User: Which surface of the target, a Streptomyces beta-lactamase, does this antibody Fv cover?

Target: MLRTTEGDDRLKAEKASTSISQEFRNFFAGAKARDTTSFDAGPYGGGLSCGLTTGPAGDQAVCAWSDATTFAAISLLRPTTIADAATTTLALRTAAMSLHGRG

Starting antibody: VH: QVQLVQSGAEVKKPGSSVKVSCKASGGTFTNYLISWVRQAPGQGLEWMGRIFPLYDIPNYAQKFQGRVTITADKSTSTAYMELSSLRSEDTAVYYCARELVTLKNKKALIRMDVWGQGTAVTVSS VL: DIQMTQSPSSLSASVGDRVTITCRASQSVRKYLSWYQQKPGKAPKLLIYAASILQSGVPSRFSGSGSGTDFTLTITSLQPEDFATYYCQQLFGLPYTFGQGTKVEIK

A model of the two together, with the target as the first chain:
């Protein structure tokens, strides 16, 4: 799920009043995630963070990235470590941001 | 140890298309991208586009948008680049390369570390 | 598109010399810069990534420095196998542009 401030007034308001850290706290609390960890978000800047949730086959990773105009989240379908999930999320952000932002 | 093996040299007429393959040996596609770079005779390197095969997400350089199509077949661990409406200036060696995105000590790192041997494409009447 | 300009376009040097090649970006690429060596008829070989990190298997006489717009590749003691063409590449934004190359010839 990827959200941008263009055409999303709720996200625009959230960006204006909420830090990236608070965005992640709100998101991971809603996802009932634990062990949340932040990482370098790559060339597009902002933040990248992952945590663990309980799934049917054991722990699953949920990750998000955020910048001034975007918020995105992914859940990995298979159990994986936070470090591996963060690497996958960074690679996805690199590909998806180039696709989405060129619009 | 990933190796990238490309299809053989091709001679094409103007107006036709070429499709170059790039097979990842030593395993299946994992969490990396495949970039395509070309080099005309005596010239430098030009990035054309890439694909993230695991998620089927391509990106194209604007110069090639509309003429290039990059695809991947996960079942054969093979990426493809097809360039249409060929012209003589498309004569070049075409390379595929693994683009690796990693986190080390929480720092993001990007590199193109494994390259295919190249595929010579000649466009002549 | 981010333009990458290398200097010099070519140079001649002797075995044992210290060689420096510079690369300038038209806008900041932070540390997302790689250096490659290419010999005739061969694919490029990655030497340096993230501006200064040496790729595995590359001799320690190769080093990179810089951040933002100005970058340098240094060969501290040129060897016979080092004459080749060298390219910088930014990986900060698409398209991933290369410098025009620097040909290093041995006298």
């Amino acid at each position: 799920m990827l959200r941008t401030t263009e055409g999303d007034d709720r996200l625009k308001a959230e960006k204006a009043s909420t830090s990236i850290s608070q965005e992640f706290r709100n998101f991971f609390a809603g996802a009932k995630a634990r062990d949340t960890t932040s990482f370098d978000a790559g060339p597009y800047g902002g933040g990248l963070s992952c945590g663990l949730t309980t799934g049917p086959a054991g722990d699953q990773a949920v990750c998000a990235w955020s910048d001034a105009t975007t918020f995105a989240a992914i859940s990995l379908l298979r159990p994986t470590t936070i470090a591996d999930a963060a690497t996958t999320t960074l690679a996805l952000r690199t590909a998806a941001m180039s696709l989405h932002g060129r619009g | 140890q990933v190796q990238l093996v490309q299809s053989g040299a091709e001679v094409k007429k103007p107006g036709s298309s070429v499709k170059v393959s790039c097979k990842a040996s030593g395993g299946t596609f994992t969490n990396y991208l495949i970039s395509w770079v070309r080099q005309a005779p005596g010239q430098g390197l030009e990035w054309m586009g890439r694909i993230f095969p695991l998620y089927d997400i391509p990106n194209y350089a604007q110069k090639f948008q509309g003429r290039v199509t990059i695809t991947a077949d996960k079942s054969t661990s093979t990426a493809y680049m097809e360039l249409s409406s060929l012209r003589s200036e498309d004569t070049a060696v075409y390379y595929c390369a693994r683009e690796l995105v990693t986190l080390k000590n929480k720092k993001a790192l990007i590199r193109m570390d494994v390259w295919g041997q190249g595929t010579a494409v000649t466009v002549s009447s | 598109d981010i333009q990458m300009t290398q200097s010099p376009s070519s140079l001649s040097a002797s075995v044992g010399d210290r060689v420096t090649i510079t690369c300038r970006a038209s806008q900041s690429v932070r540390k997302y810069l790689s250096w490659y060596q290419q010999k005739p008829g061969k694919a490029p070989k990655l030497l340096i990534y993230a501006a200064s990190i040496l790729q595995s298997g590359v001799p320690s006489r190769f080093s990179g420095s810089g951040s933002g717009t100005d970058f340098t590749l240094t060969i501290t003691s040129l060897q016979p196998e080092d004459f080749a063409t060298y390219y910088c590449q930014q990986l900060f934004g698409l398209p991933y542009t290369f410098g025009q190359g620097t040909k290093v010839e041995i006298k």

Advisor: It covers a helical face from A86 to L99 and a neighbouring strand and loop around F39 to P43. Numbering is sequential along each chain, and residues without a heavy-chain or light-chain label are the target's. All structures and effects on binding are computed, not measured. Each round modifies, and is compared with, the best design so far; only improvements carry forward.

User: What does heavy-chain L33→I do?

Advisor: Predicted binding is reduced. The side chain grazes A91 instead of A95, and nearby heavy-chain N31 loses its hydrogen bond to T88.

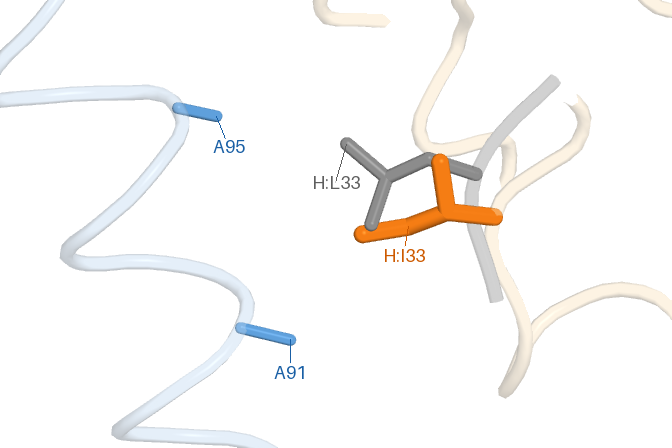
Heavy-chain L33→I near A91 and A95, with the old side chain gray, the new orange and target residues blue. Here and below, any dashes link polar atoms that lie close in one sampled model; the discussion ignores those that don't recur across predictions.

User: And heavy-chain Y55→F/I57→R/V101→I?

Advisor: This is predicted to bind more weakly. Phenylalanine keeps tyrosine's contacts, arginine adds A96 and isoleucine adds T94, but heavy-chain N31 leaves T88. Arginine's charge may suit this alanine-rich surface poorly.

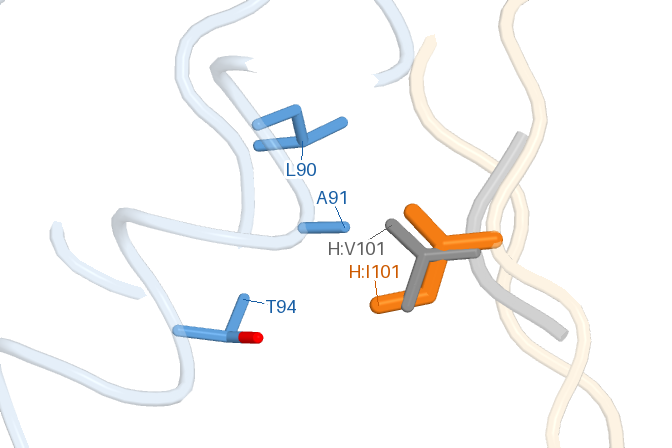
Heavy-chain V101→I beside L90, A91 and T94.

User: What about heavy-chain L103→I?

Advisor: Predicted binding is essentially unchanged, so leucine stays. Both isomers rest against F39, A86 and L90, with isoleucine adding T87, suggesting that this hydrophobic patch tolerates either shape.

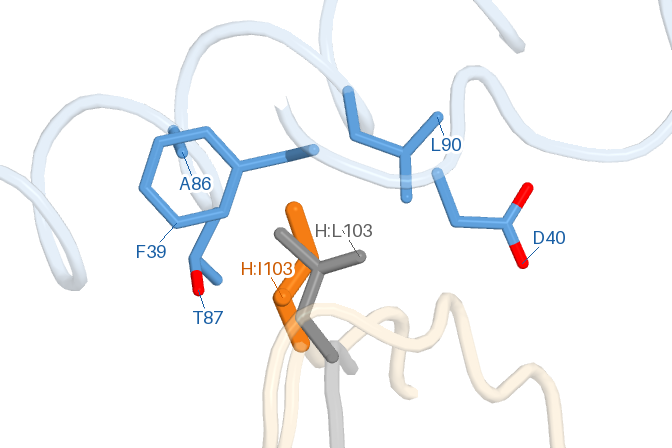
Heavy-chain L103→I among F39, D40, A86, T87 and L90.

User: Heavy-chain R50→H/Y55→K with light-chain R30→G?

Advisor: Predicted binding is greatly reduced. Removing the arginines eliminates hydrogen bonds to the T94 and G42 backbones, while lysine keeps tyrosine's contact with L92 but not T88. Losing anchors on both helix and loop plausibly adds up.

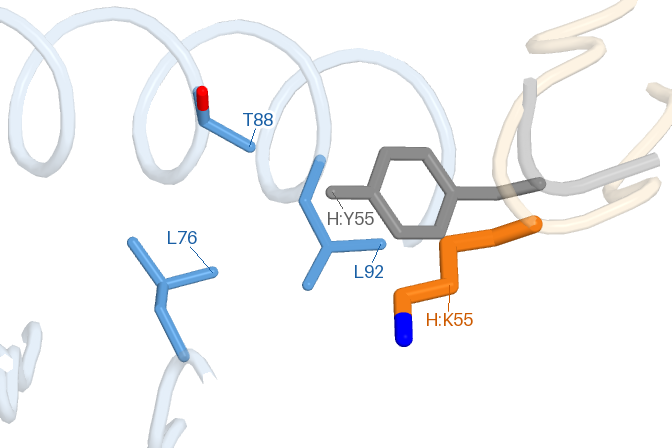
Heavy-chain Y55→K near L76, T88 and L92.

User: Suppose heavy-chain R50→H comes with light-chain Y32→M/L94→Q?

Advisor: The variant is predicted to bind more weakly. Histidine only rests against T94, whose backbone now bonds to glutamine. Methionine misses G42, heavy-chain N59 loses its bond to A95, and heavy-chain I110 leaves P43.

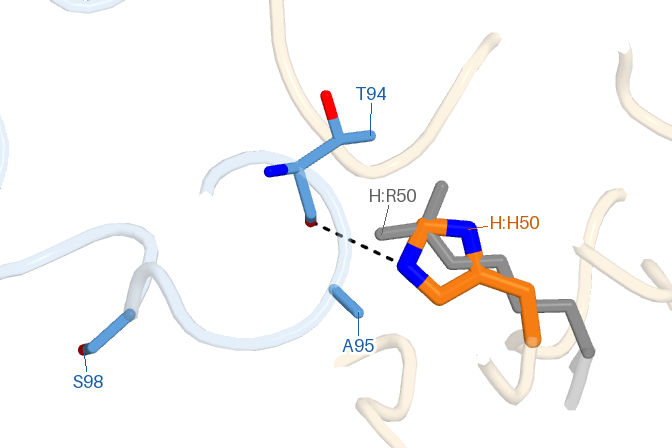
Heavy-chain R50→H beside T94, A95 and S98.

User: How does heavy-chain F52→I/A108→G with light-chain L94→E fare?

Advisor: It is predicted to bind far more weakly. The original residues touch A91, L92, A95, D40 and S98, but the variant cannot be placed reliably, so its contacts are unknown.

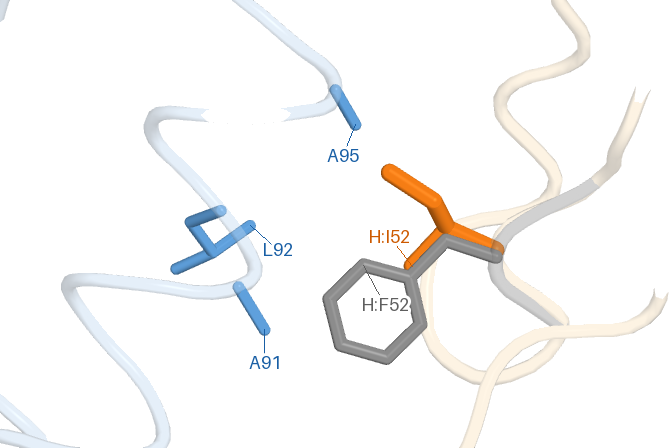
Heavy-chain F52→I overlaid on the earlier pose, near A91, L92 and A95.

User: And heavy-chain N31→W/N59→S/K106→I?

Advisor: Predicted binding is reduced. Tryptophan touches T88 without asparagine's hydrogen bond, and serine bonds to S98 instead of the A95 backbone. Isoleucine preserves the F39 contact and the backbone pairing with D40, which needs no particular side chain.

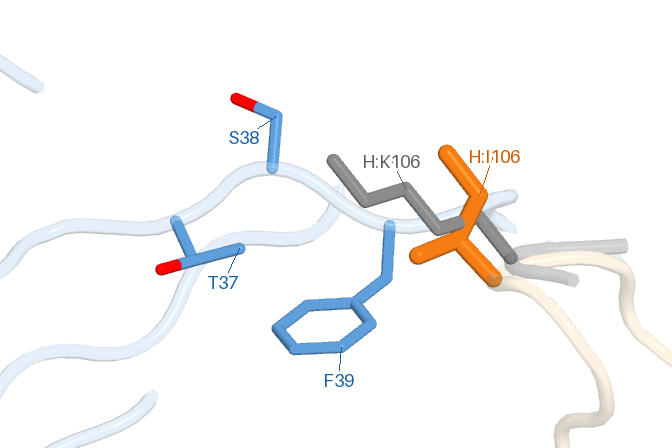
Heavy-chain K106→I alongside T37, S38 and F39.

User: What about heavy-chain L103→N with light-chain Y32→F/F92→W?

Advisor: Predicted binding is sharply reduced, and no dependable complex emerges. Polar asparagine may be a poor replacement for leucine against F39 and L90, though both ring changes beside P43 could also matter.

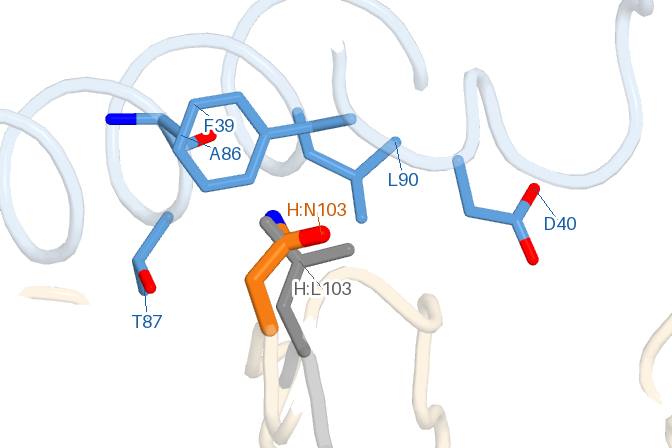
Heavy-chain L103→N with F39, D40, A86, T87 and L90.

User: Heavy-chain F52→Y alone?

Advisor: It is predicted to bind more tightly and becomes the best design so far. Either ring covers A91, L92 and A95, so the contacts don't explain the gain. Heavy-chain N31 loses T88 here too, so that loss alone probably doesn't explain earlier setbacks.

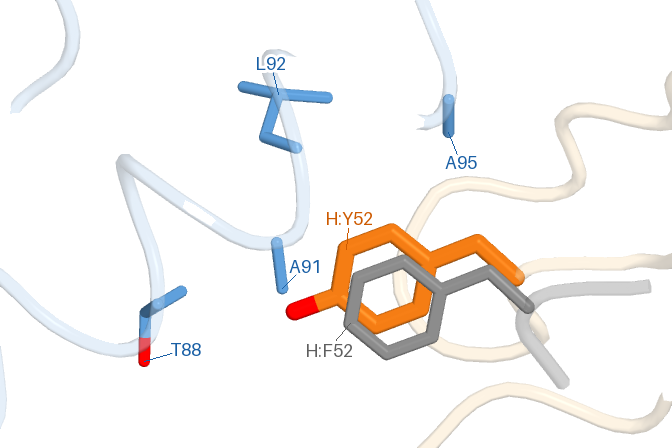
Heavy-chain F52→Y beside T88, A91, L92 and A95.

User: Then heavy-chain R50→K/Y52→N with light-chain G93→W?

Advisor: Predicted binding is greatly reduced, with no trustworthy placement. The substitutions remove the arginine bonded to T94 and the ring covering the helix, and add bulk where glycine has no stable contact.

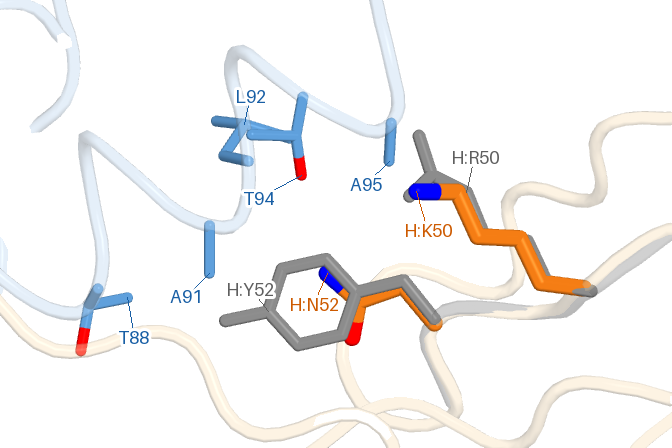
Heavy-chain R50→K/Y52→N overlaid on the earlier pose, near T88, A91, L92, T94 and A95.

User: What does heavy-chain L33→F/L103→F with light-chain F92→L give?

Advisor: Predicted binding is improved, and all three carry forward. Heavy-chain F33 lies against A91 and A95, where leucine only grazes A91; heavy-chain F103 adds D40; light-chain L92 retains P43. Larger rings may fill space over the small alanines, but no substitution is tested alone.

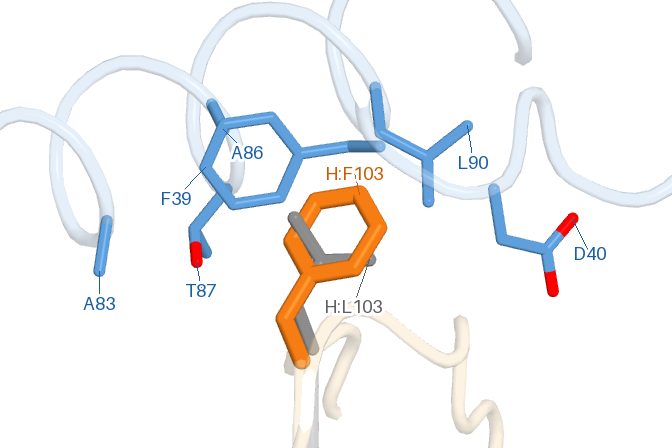
Heavy-chain L103→F among F39, D40, A83, A86, T87 and L90.

User: Heavy-chain Y55→V with light-chain R30→S/L92→Y?

Advisor: This is predicted to bind much more weakly. Valine still touches L92 and the new tyrosine bonds to the P43 backbone, but serine loses arginine's bond to G42. Both rounds removing that arginine fare badly, hinting that its reach matters.

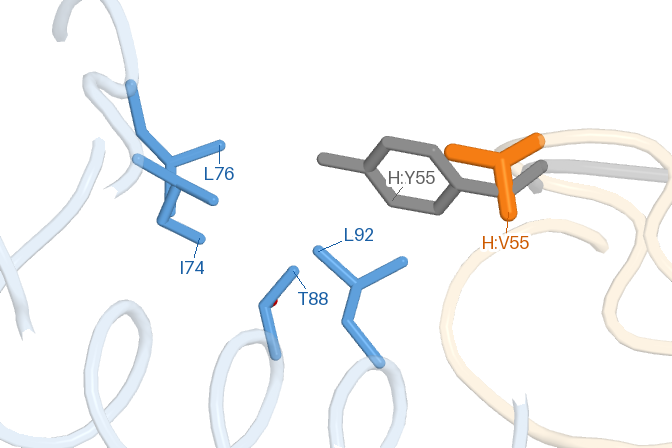
Heavy-chain Y55→V near I74, L76, T88 and L92.

User: And heavy-chain I57→V/F103→L with light-chain Y32→I?

Advisor: Predicted binding is greatly reduced. Side chains shrink against A95 and L99, the F39 patch and the G42–P43 loop. Lost packing is plausible, although the modelled complex is too uncertain to show it.

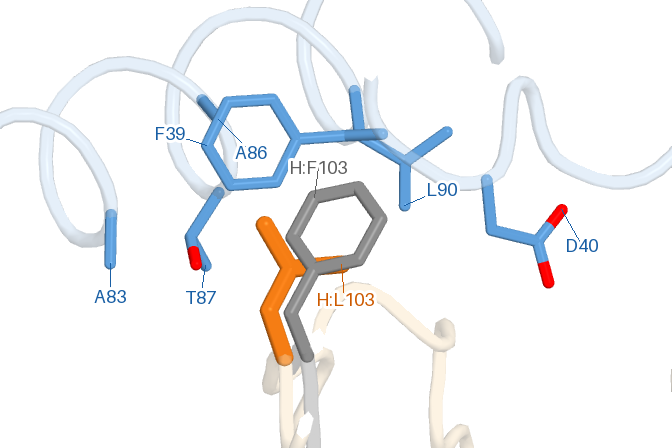
Heavy-chain F103→L with F39, D40, A83, A86, T87 and L90.

User: How about heavy-chain F33→L/Y52→V/N59→Y?

Advisor: It is predicted to bind far more weakly. Both rings over A91 and A95 go, as does the asparagine bonded to the A95 backbone. No reliable structure shows what replaces them.

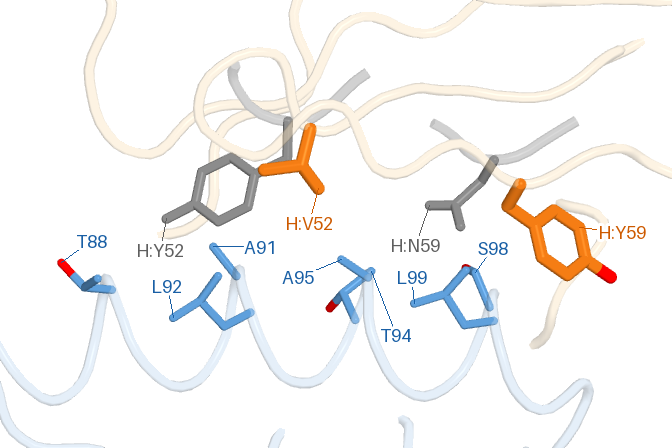
Heavy-chain Y52→V/N59→Y overlaid on the earlier pose, near T88, A91, L92, T94, A95, S98 and L99.

User: Heavy-chain F33→T/T102→I/K107→R?

Advisor: Predicted binding is sharply reduced. Threonine loses the ring's hold on A91 and A95, and hydrogen bonds to T88 and the T94 side chain disappear. The other two positions only brush T87 and D40 before and after, making the missing ring the likeliest cause.

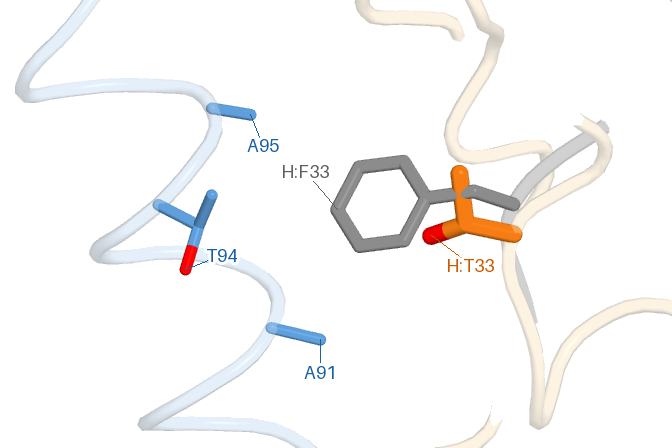
Heavy-chain F33→T near A91, T94 and A95.

User: What does light-chain Y32→F do alone?

Advisor: The variant is predicted to bind more weakly. Both rings cover G42 and P43, and light-chain R30 even gains a salt bridge to D40. The hydroxyl seems useful for reasons the contacts don't reveal.

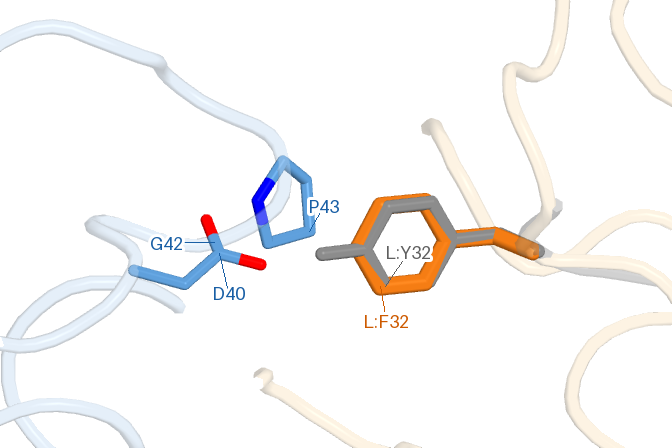
Light-chain Y32→F beside D40, G42 and P43.

User: And light-chain L91→H?

Advisor: Predicted binding is reduced. Either residue merely skims P43, leaving the drop unexplained.

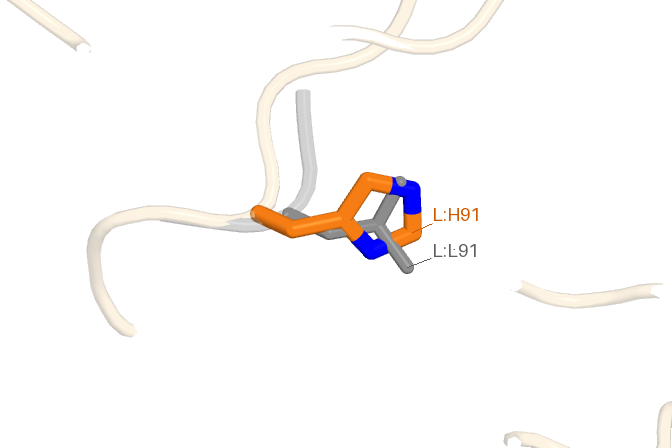
Light-chain L91→H, with no target residue close enough to draw.

User: What about heavy-chain F29→S/F103→Y with light-chain L94→H?

Advisor: This is predicted to bind more tightly, and all three are kept. Tyrosine preserves phenylalanine's packing and adds a hydrogen bond to the D40 backbone. Histidine presses against and bonds to S98, which leucine only grazes. Heavy-chain position 29 has no stable contact either way, and heavy-chain Y52 loses A95. The new bonds may explain the gain, though their contributions cannot be separated.

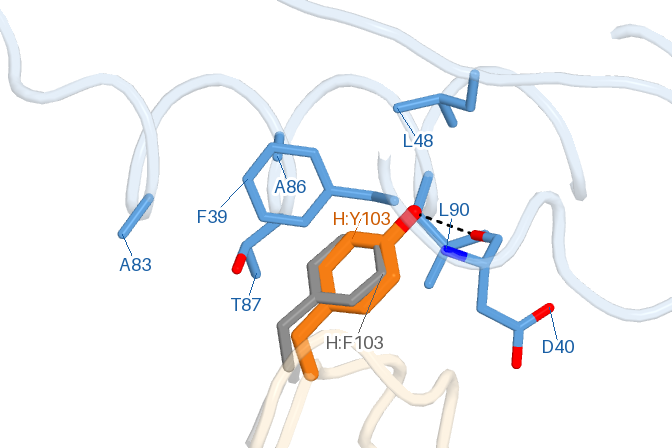
Heavy-chain F103→Y among F39, D40, L48, A83, A86, T87 and L90.

User: Which design is best overall?

Advisor: The one carrying heavy-chain F29→S/L33→F/F52→Y/L103→Y and light-chain F92→L/L94→H, which is predicted to bind far more tightly than the start.

Its sequence: VH: QVQLVQSGAEVKKPGSSVKVSCKASGGTSTNYFISWVRQAPGQGLEWMGRIYPLYDIPNYAQKFQGRVTITADKSTSTAYMELSSLRSEDTAVYYCARELVTYKNKKALIRMDVWGQGTAVTVSS VL: DIQMTQSPSSLSASVGDRVTITCRASQSVRKYLSWYQQKPGKAPKLLIYAASILQSGVPSRFSGSGSGTDFTLTITSLQPEDFATYYCQQLLGHPYTFGQGTKVEIK

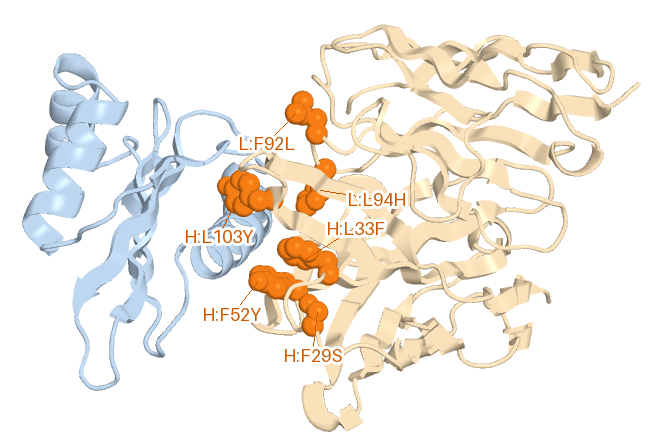
The final complex, target pale blue and binder pale orange, with side chains that differ from the start as orange spheres.

User: What does this target want from a binder?

Advisor: The predictions favor aromatic packing edged with hydrogen bonds. On the helix, that means heavy-chain F33, Y52 and Y55 over T88, A91, L92 and A95, with heavy-chain R50 and N59 and light-chain H94 as polar partners for T94, the A95 backbone and S98.

Between F39 and L90, they favor a ring that can also bond to D40, as heavy-chain Y103 does, while the backbones of heavy-chain K106 and A108 hold D40 too. At G42 and P43, they favor a long hydrogen-bond donor, light-chain R30, and light-chain Y32 with its hydroxyl.

They disfavor shrinking the helix-facing rings, replacing either anchoring arginine, or placing a small polar residue against F39 and L90, though these cautions are inferred from combined substitutions.